Engineer: A phenylalanine lies beside a pair of glutamates on the sheet of our target, a nuclear transport factor 2 family protein from Flavobacteriaceae.

The target sequence: MENRAKKAANDLIDALIAGNVEKIENLLCDDCKIHLPFATEYGIHLESKLEALEYLKTNFGQPTCEEIIDRKSVASDETHAVVNFKGKLNKIKYEDKVYEYCVFCEVDQGKIKELYAII

The starting two-helix minibinder: SKELAKRLLKKVTAEVKPELIRVVELIQRLESEGKGSEAVVKGVLIDAKRKIERKFREYREEVRANQ

Structure prediction before any mutation:
């Protein structure tokens, strides 16, 4: 079986790209914390699955046609993962250009417990 | 002010992103060399999380102090 933390992190990124809200919901712990420091001038910190789904549904509830390139991921056991990639996730940025992202995840039993998305 | 908060956020992000990229590269190298034991990889990732948490906590405290 492949590393569950690495799979959860990459599955979340794929679900965001696809606009797959049902998959996003299934990937989040009920008490997850999602940190999007680039989303506003003060950053967005979502403190539960309910808050996270409301935000992500509004901002990632439809497919993006942006390409993800140079994706790399590393993980420890089943608890931590980092994914690094370049892309244009339109819902995460305000400009039409390629950004380099780092997504750090803490995972609990295959679901996202805490996440930082760094641009 | 909003401009101060934006500047501080960019500073923190500019400090954190290269660290995470280095973490990815380090772990990939260790694994390719057969030196990526679970304990070593987990230790690297936990230290990275602690740094991220500290940097963003300091940022939020600084923004709050200047409101």
């Amino acid at each position: 079986m492949e590393n569950r933390a690495k799979k959860a992190a990459n599955d979340l990124i794929d679900a965001l790209i696809a606009g797959n809200v049902e998959k996003i919901e299934n990937l989040l712990c009920d008490d997850c914390k999602i940190h999007l420091p680039f989303a506003t001038e003060y950053g967005i910190h979502l403190e539960s699955k309910l808050e996270a789904l409301e935000y992500l549904k509004t901002n990632f509830g439809q497919p993006t046609c942006e390409e993800i390139i140079d994706r790399k991921s590393v993980a420890s056991d089943e608890t931590h993962a980092v994914v690094n990639f370049k892309g244009k996730l339109n819902k995460i940025k305000y400009e039409d250009k390629v950004y380099e992202y780092c997504v750090f995840c803490e995972v609990d039993q295959g679901k996202i417990k805490e996440l930082y998305a760094i641009i | 002010s909003k401009e101060l908060a934006k500047r501080l956020l960019k500073k923190v992000t500019a400090e954190v992103k290269p660290e995470l990229i280095r973490v990815v590269e380090l772990i990939q190298r260790l694994e390719s060399e057969g030196k990526g034991s679970e304990a070593v990889v987990k230790g690297v990732l936990i230290d990275a999380k602690r740094k991220i948490e500290r940097k963003f906590r300091e940022y939020r405290e600084e923004v709050r102090a200047n409101q």

Analyst: That is the target's F104, next to E106 and E114. Every structure and binding effect here is computed, and none is measured.

Engineer: The first variant carries T13P, L20I, E38I and A48E. The binder's T13 grazes target I118 and I119, L20 meets C102, E38 hydrogen-bonds to the D77 backbone, and A48 brushes F104.

Analyst: Predicted affinity decreases sharply, with no reliable placement of the binder. Proline may disrupt the first helix, though it isn't tested alone. The start remains our reference, the best design so far.

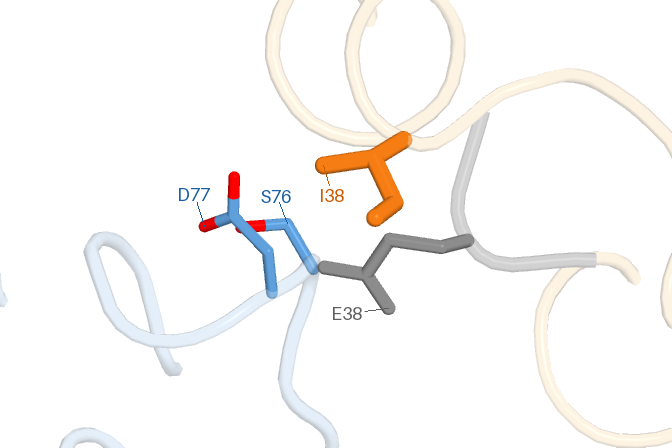
E38I near target S76 and D77, with the old side chain gray, the new one orange and target residues blue. Throughout, dashed lines are the polar contacts of just the one model drawn; some don't hold up in repeat predictions, and the text doesn't count them.

Engineer: What about E31H, E38V and Y59F? E31 skims target A75, E38 lies against D77, and Y59 hydrogen-bonds to the E41 backbone.

Analyst: Computed binding goes far down. H31 finds no lasting partner, and although V38 still touches target D77, both backbone hydrogen bonds disappear, which may contribute.

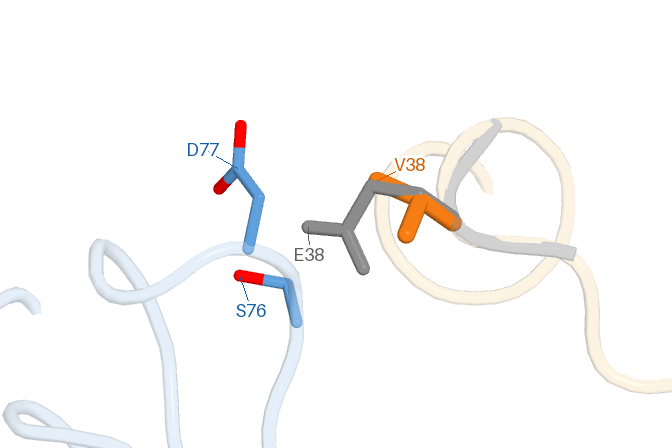
E38V beside target S76 and D77.

Engineer: Next come L9I, I27F, L45Y and K49P. L9 touches target P37, I27 touches V74, L45 nestles among A75, S76, H80 and F104, and K49 forms salt bridges with E106 and E114.

Analyst: It ranks much worse, and the complex is too uncertain to read. Proline removes a positive charge and probably strains the second helix, while tyrosine may crowd the sheet.

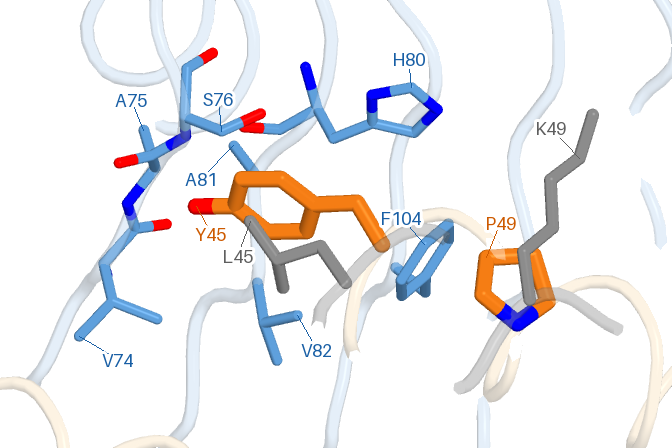
L45Y and K49P laid onto the earlier design's pose, near target A75, S76, H80 and F104.

Engineer: And T13I, P18S and E38D? T13 is at the fringe of target I118 and I119, P18 has no regular partner, and E38 sits close to the similarly charged D77.

Analyst: Predicted affinity increases, so this becomes the reference. I13 reaches target P37 and F38, S18 stays free, and D38 touches D77 without the hydrogen bond. Covering that nonpolar loop may help, as may removing a helix proline, but the credit can't be divided.

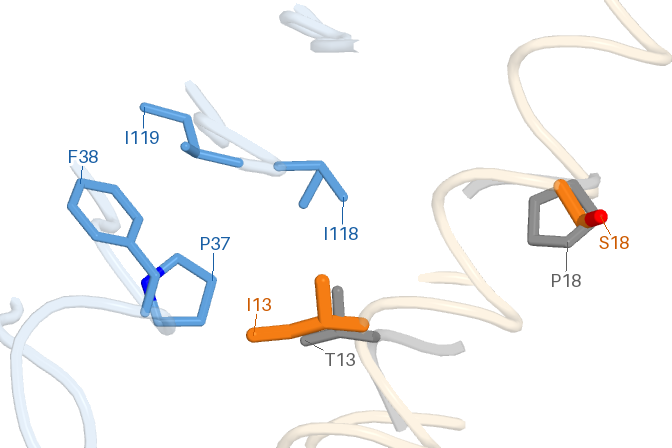
T13I and P18S with target P37, F38, I118 and I119.

Engineer: Now take L9I, K17F, Q28N and V63D. L9 contacts target P37 and E41, K17 hydrogen-bonds to the E100 backbone, Q28 grazes K72 and V74, and V63 grazes Y42.

Analyst: The modelled interface deteriorates badly. F17 spreads over target E100, Y101, C102 and I118 but cannot make the hydrogen bond, and I9 only skims the loop. Either loss could matter.

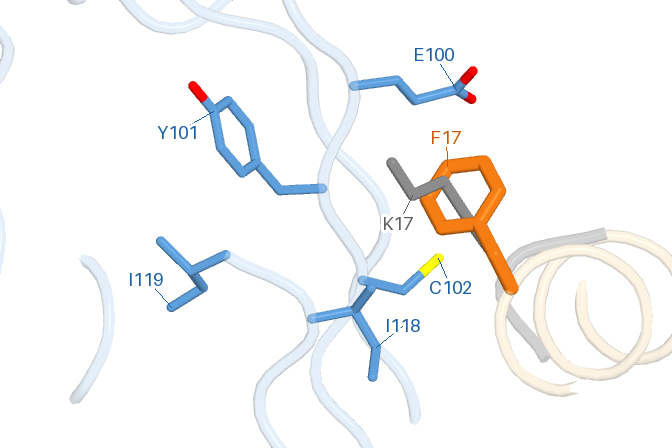
K17F among target E100, Y101, C102 and I118.

Engineer: How do L9F, K17R and I21A fare? L9 rests on target P37 and E41, K17 bonds to E100, and I21 leans on E100 too.

Analyst: Together they are predicted to weaken binding greatly. F9 shifts to target F38 and T40, R17 keeps I118 but loses the hydrogen bond, and A21 hardly reaches the sheet. Positive charge alone may not replace that lysine's geometry.

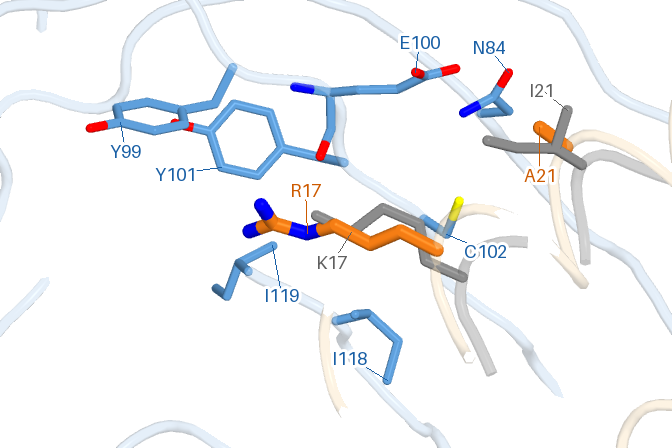
K17R and I21A near target E100, C102 and I118.

Engineer: Consider L9P, L20V, I21T and Y59F. L9 meets the target's P37 loop, L20 covers V82, C102 and F104, I21 meets E100, and Y59 bonds to E41.

Analyst: Computed binding falls steeply. T21 gains hydrogen bonds to target N84 and E100, but P9 loses contact, V20 retains only C102, and F59 lacks the bonding hydroxyl. The new polar contacts apparently cannot offset these losses.

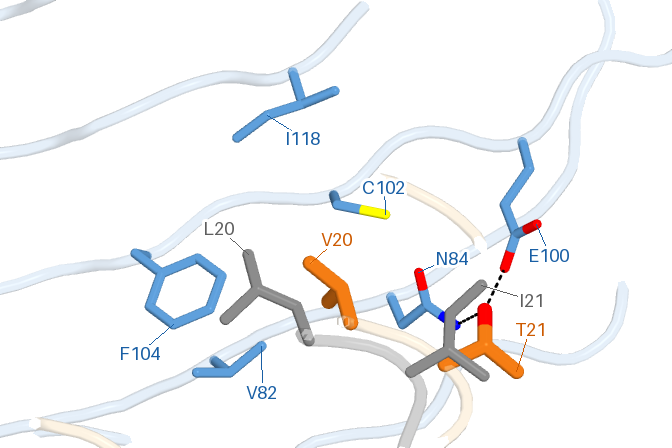
L20V and I21T over target V82, N84, E100, C102 and F104.

Engineer: What happens with E25D and E31Q? E25 has no consistent target contact, and E31 just reaches target A75.

Analyst: The pair ranks better and enters the reference. D25 forms a salt bridge with target K72, while Q31 lightly touches V74 and A75. The bridge is a plausible cause, though shedding a negative charge near this acidic target could also help.

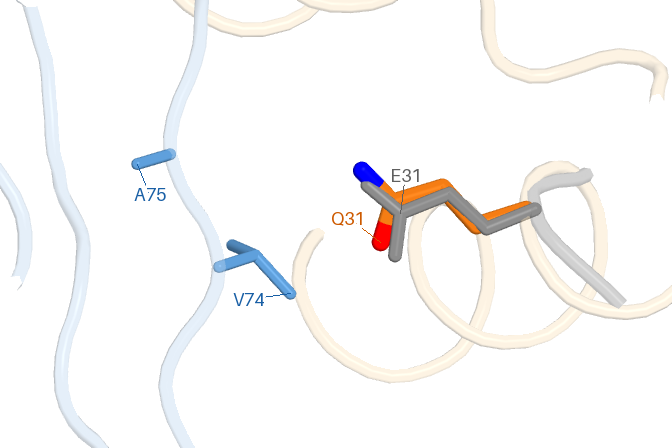
E31Q beside target V74 and A75.

Engineer: Then A5P, V41F, K49D and Y59P? A5 touches target Y42, V41 touches S76, K49 pairs with E106 and E114, and Y59 bonds to E41.

Analyst: There is a large decrease in predicted affinity, and no dependable binding arrangement emerges. Prolines in both helices and an aspartate facing the target's glutamates are all suspects.

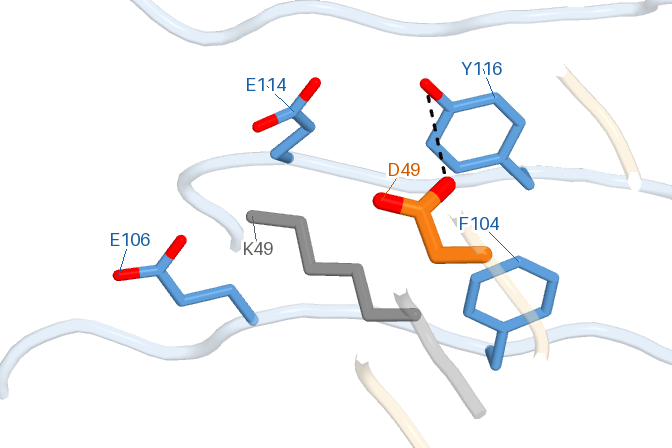
K49D with target F104, E106, E114 and Y116.

Engineer: Take I13T, Q28E, K49Q and E53K. I13 covers target P37 and F38, Q28 meets K72, K49 bridges the glutamates, and E53 sits near the negative E114.

Analyst: Computed binding goes down. K53 gains a salt bridge to target E114, and E28 stays against K72. However, Q49 trades its salt bridges for hydrogen bonds to H80 and E106, and T13 withdraws from the loop, which probably outweighs the gain.

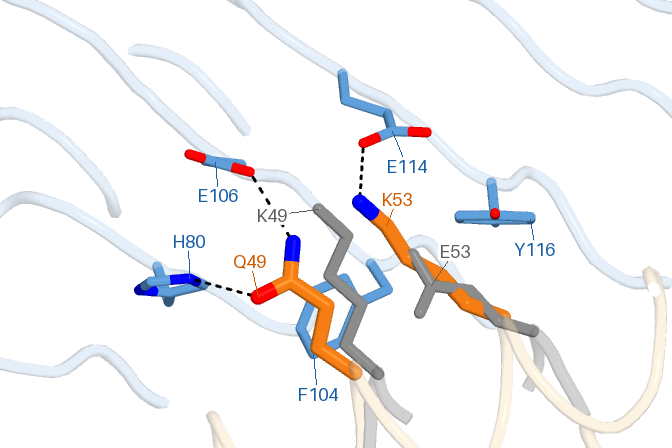
K49Q and E53K near target H80, F104, E106 and E114.

Engineer: What of K6M, I13F and E53V? K6 touches target E41, I13 lies on P37 and F38, and E53 neighbours E114.

Analyst: This variant ranks worse. M6 loses contact, V53 meets target Y116, and F13 exchanges P37 for I118 and I119. The binder's first helix shifts from target Y42 toward F38, so the larger ring may fit less well.

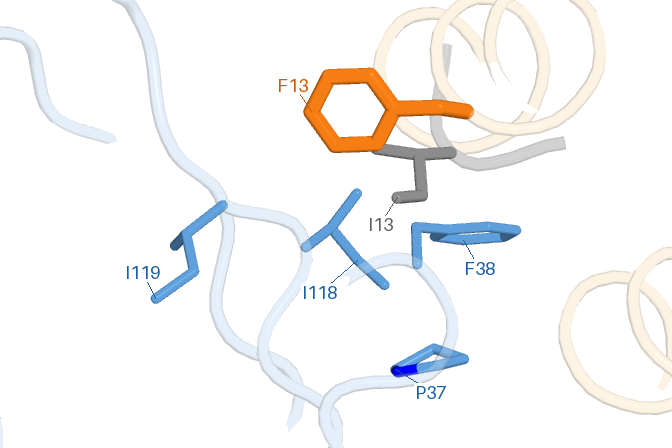
I13F among target P37, F38, I118 and I119.

Engineer: And L45I with V63F? L45 contacts target A75, S76, H80 and F104, while V63 rests on Y42.

Analyst: The modelled interface deteriorates markedly. I45 touches only target H80 and V82, and F63 moves to E41. Isoleucine branches nearer the backbone and may fill this spot poorly, although F63 could share the blame.

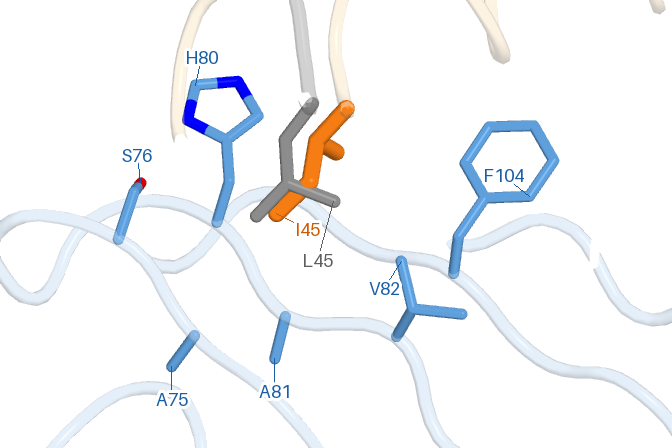
L45I with target A75, S76, H80, V82 and F104.

Engineer: Next are V16L, K49E, E53V and V63F. V16 touches target I118, K49 pairs with E106 and E114, E53 is near E114, and V63 meets Y42.

Analyst: Predicted affinity decreases heavily. L16, V53 and F63 all find aromatic partners, but E49, despite bonding to target H80, puts negative charge beside both glutamates. Repulsion is a likely contributor.

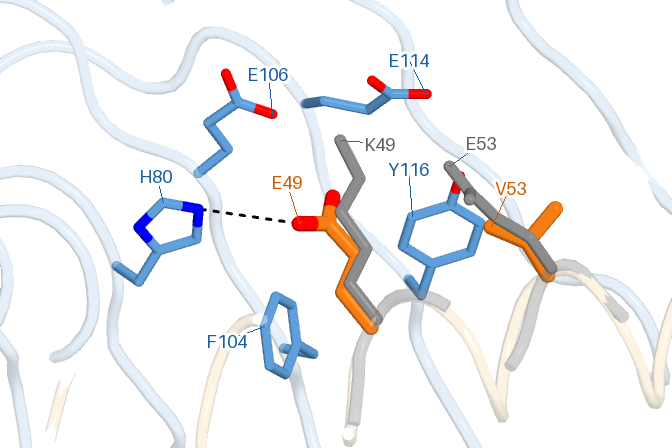
K49E and E53V near target H80, E106, E114 and Y116.

Engineer: How about Q28D, K42N and F56Y? Q28 meets target K72, K42 forms a salt bridge with D77, and F56 lies against P37, Y116 and I118.

Analyst: The set is predicted to weaken binding. Y56 hydrogen-bonds to target H45 and the Y42 backbone, and N42 to S76 and H80, while D28 leaves K72. Losing the salt bridge and the ring's contact with Y116 and I118 may cost more than those bonds return.

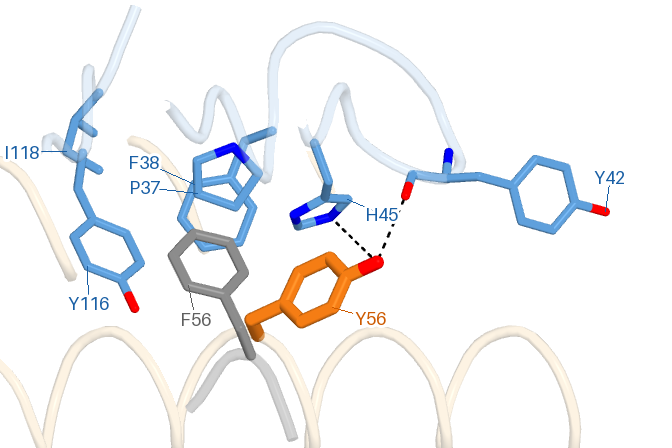
F56Y among target P37, F38, Y42, H45 and Y116.

Engineer: Now V12A, V44I, K51Y and E53K. V12, V44 and K51 have no lasting target contacts, and E53 sits by target E114.

Analyst: The modelled interface improves, giving a new reference. A12 meets target F38, and K53 lies along Y116, while I44 and Y51 remain unengaged. Removing repulsion with E114 may help, this time with the binder's K49 intact. The first helix shifts toward F38, but losing variants show that too, so it explains little alone.

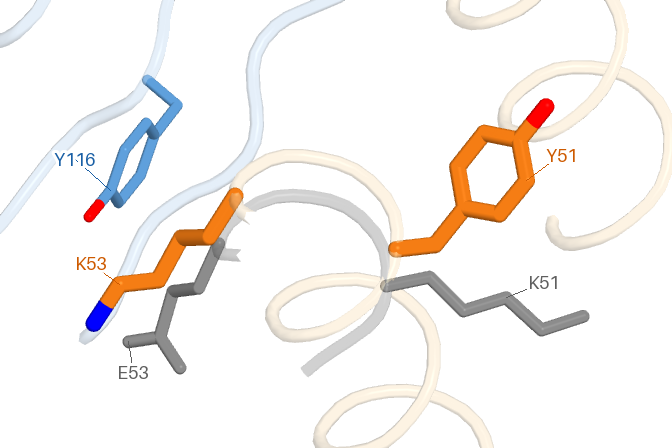
E53K and K51Y with target Y116.

Engineer: What about D25E, K49Q, Y51F and K53D? D25 pairs with target K72, K49 with E106 and E114, Y51 is free, and K53 lies on Y116.

Analyst: Computed binding goes down. D53 hydrogen-bonds to target Y116 and F51 stays free, but E25 and Q49 lose their salt bridges, a likely reason for the decline.

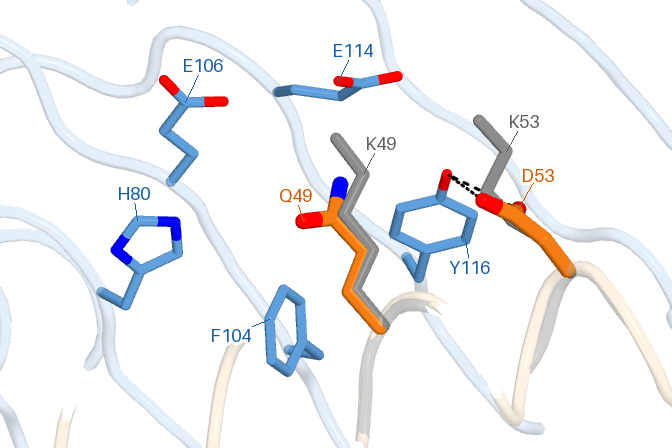
K49Q and K53D near target F104, E106, E114 and Y116.

Engineer: Which design comes out best?

Analyst: The one carrying V12A, T13I, P18S, E25D, E31Q, E38D, V44I, K51Y and E53K. It ranks far better than the start, with a confidently predicted interface.

Its sequence: SKELAKRLLKKAIAEVKSELIRVVDLIQRLQSEGKGSDAVVKGILIDAKRYIKRKFREYREEVRANQ

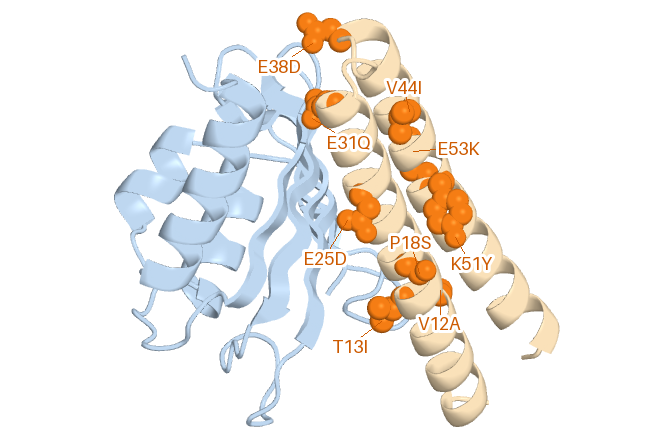
The final complex, with the target pale blue, the binder pale orange and side chains differing from the start as orange spheres.

Engineer: So what does this target want from a binder?

Analyst: The predictions favor nonpolar side chains on its loop and sheet: binder L9, A12, I13 and V16 around target F38, L20 and V24 over C102 and V82, L45 and I52 on F104, and F56 by P37. Around these they favor matched charges, with binder K49 facing target E106 and E114, K42 facing D77, D25 facing K72, and lysine at 53. Binder K17 and Y59 supply hydrogen bonds to the target's backbone.

They argue against new helix prolines, an acid at 49, reshaping the leucines at 9, 20 and 45, and trading salt bridges for neutral hydrogen bonds. Since every variant combines mutations, each single-position preference remains an inference.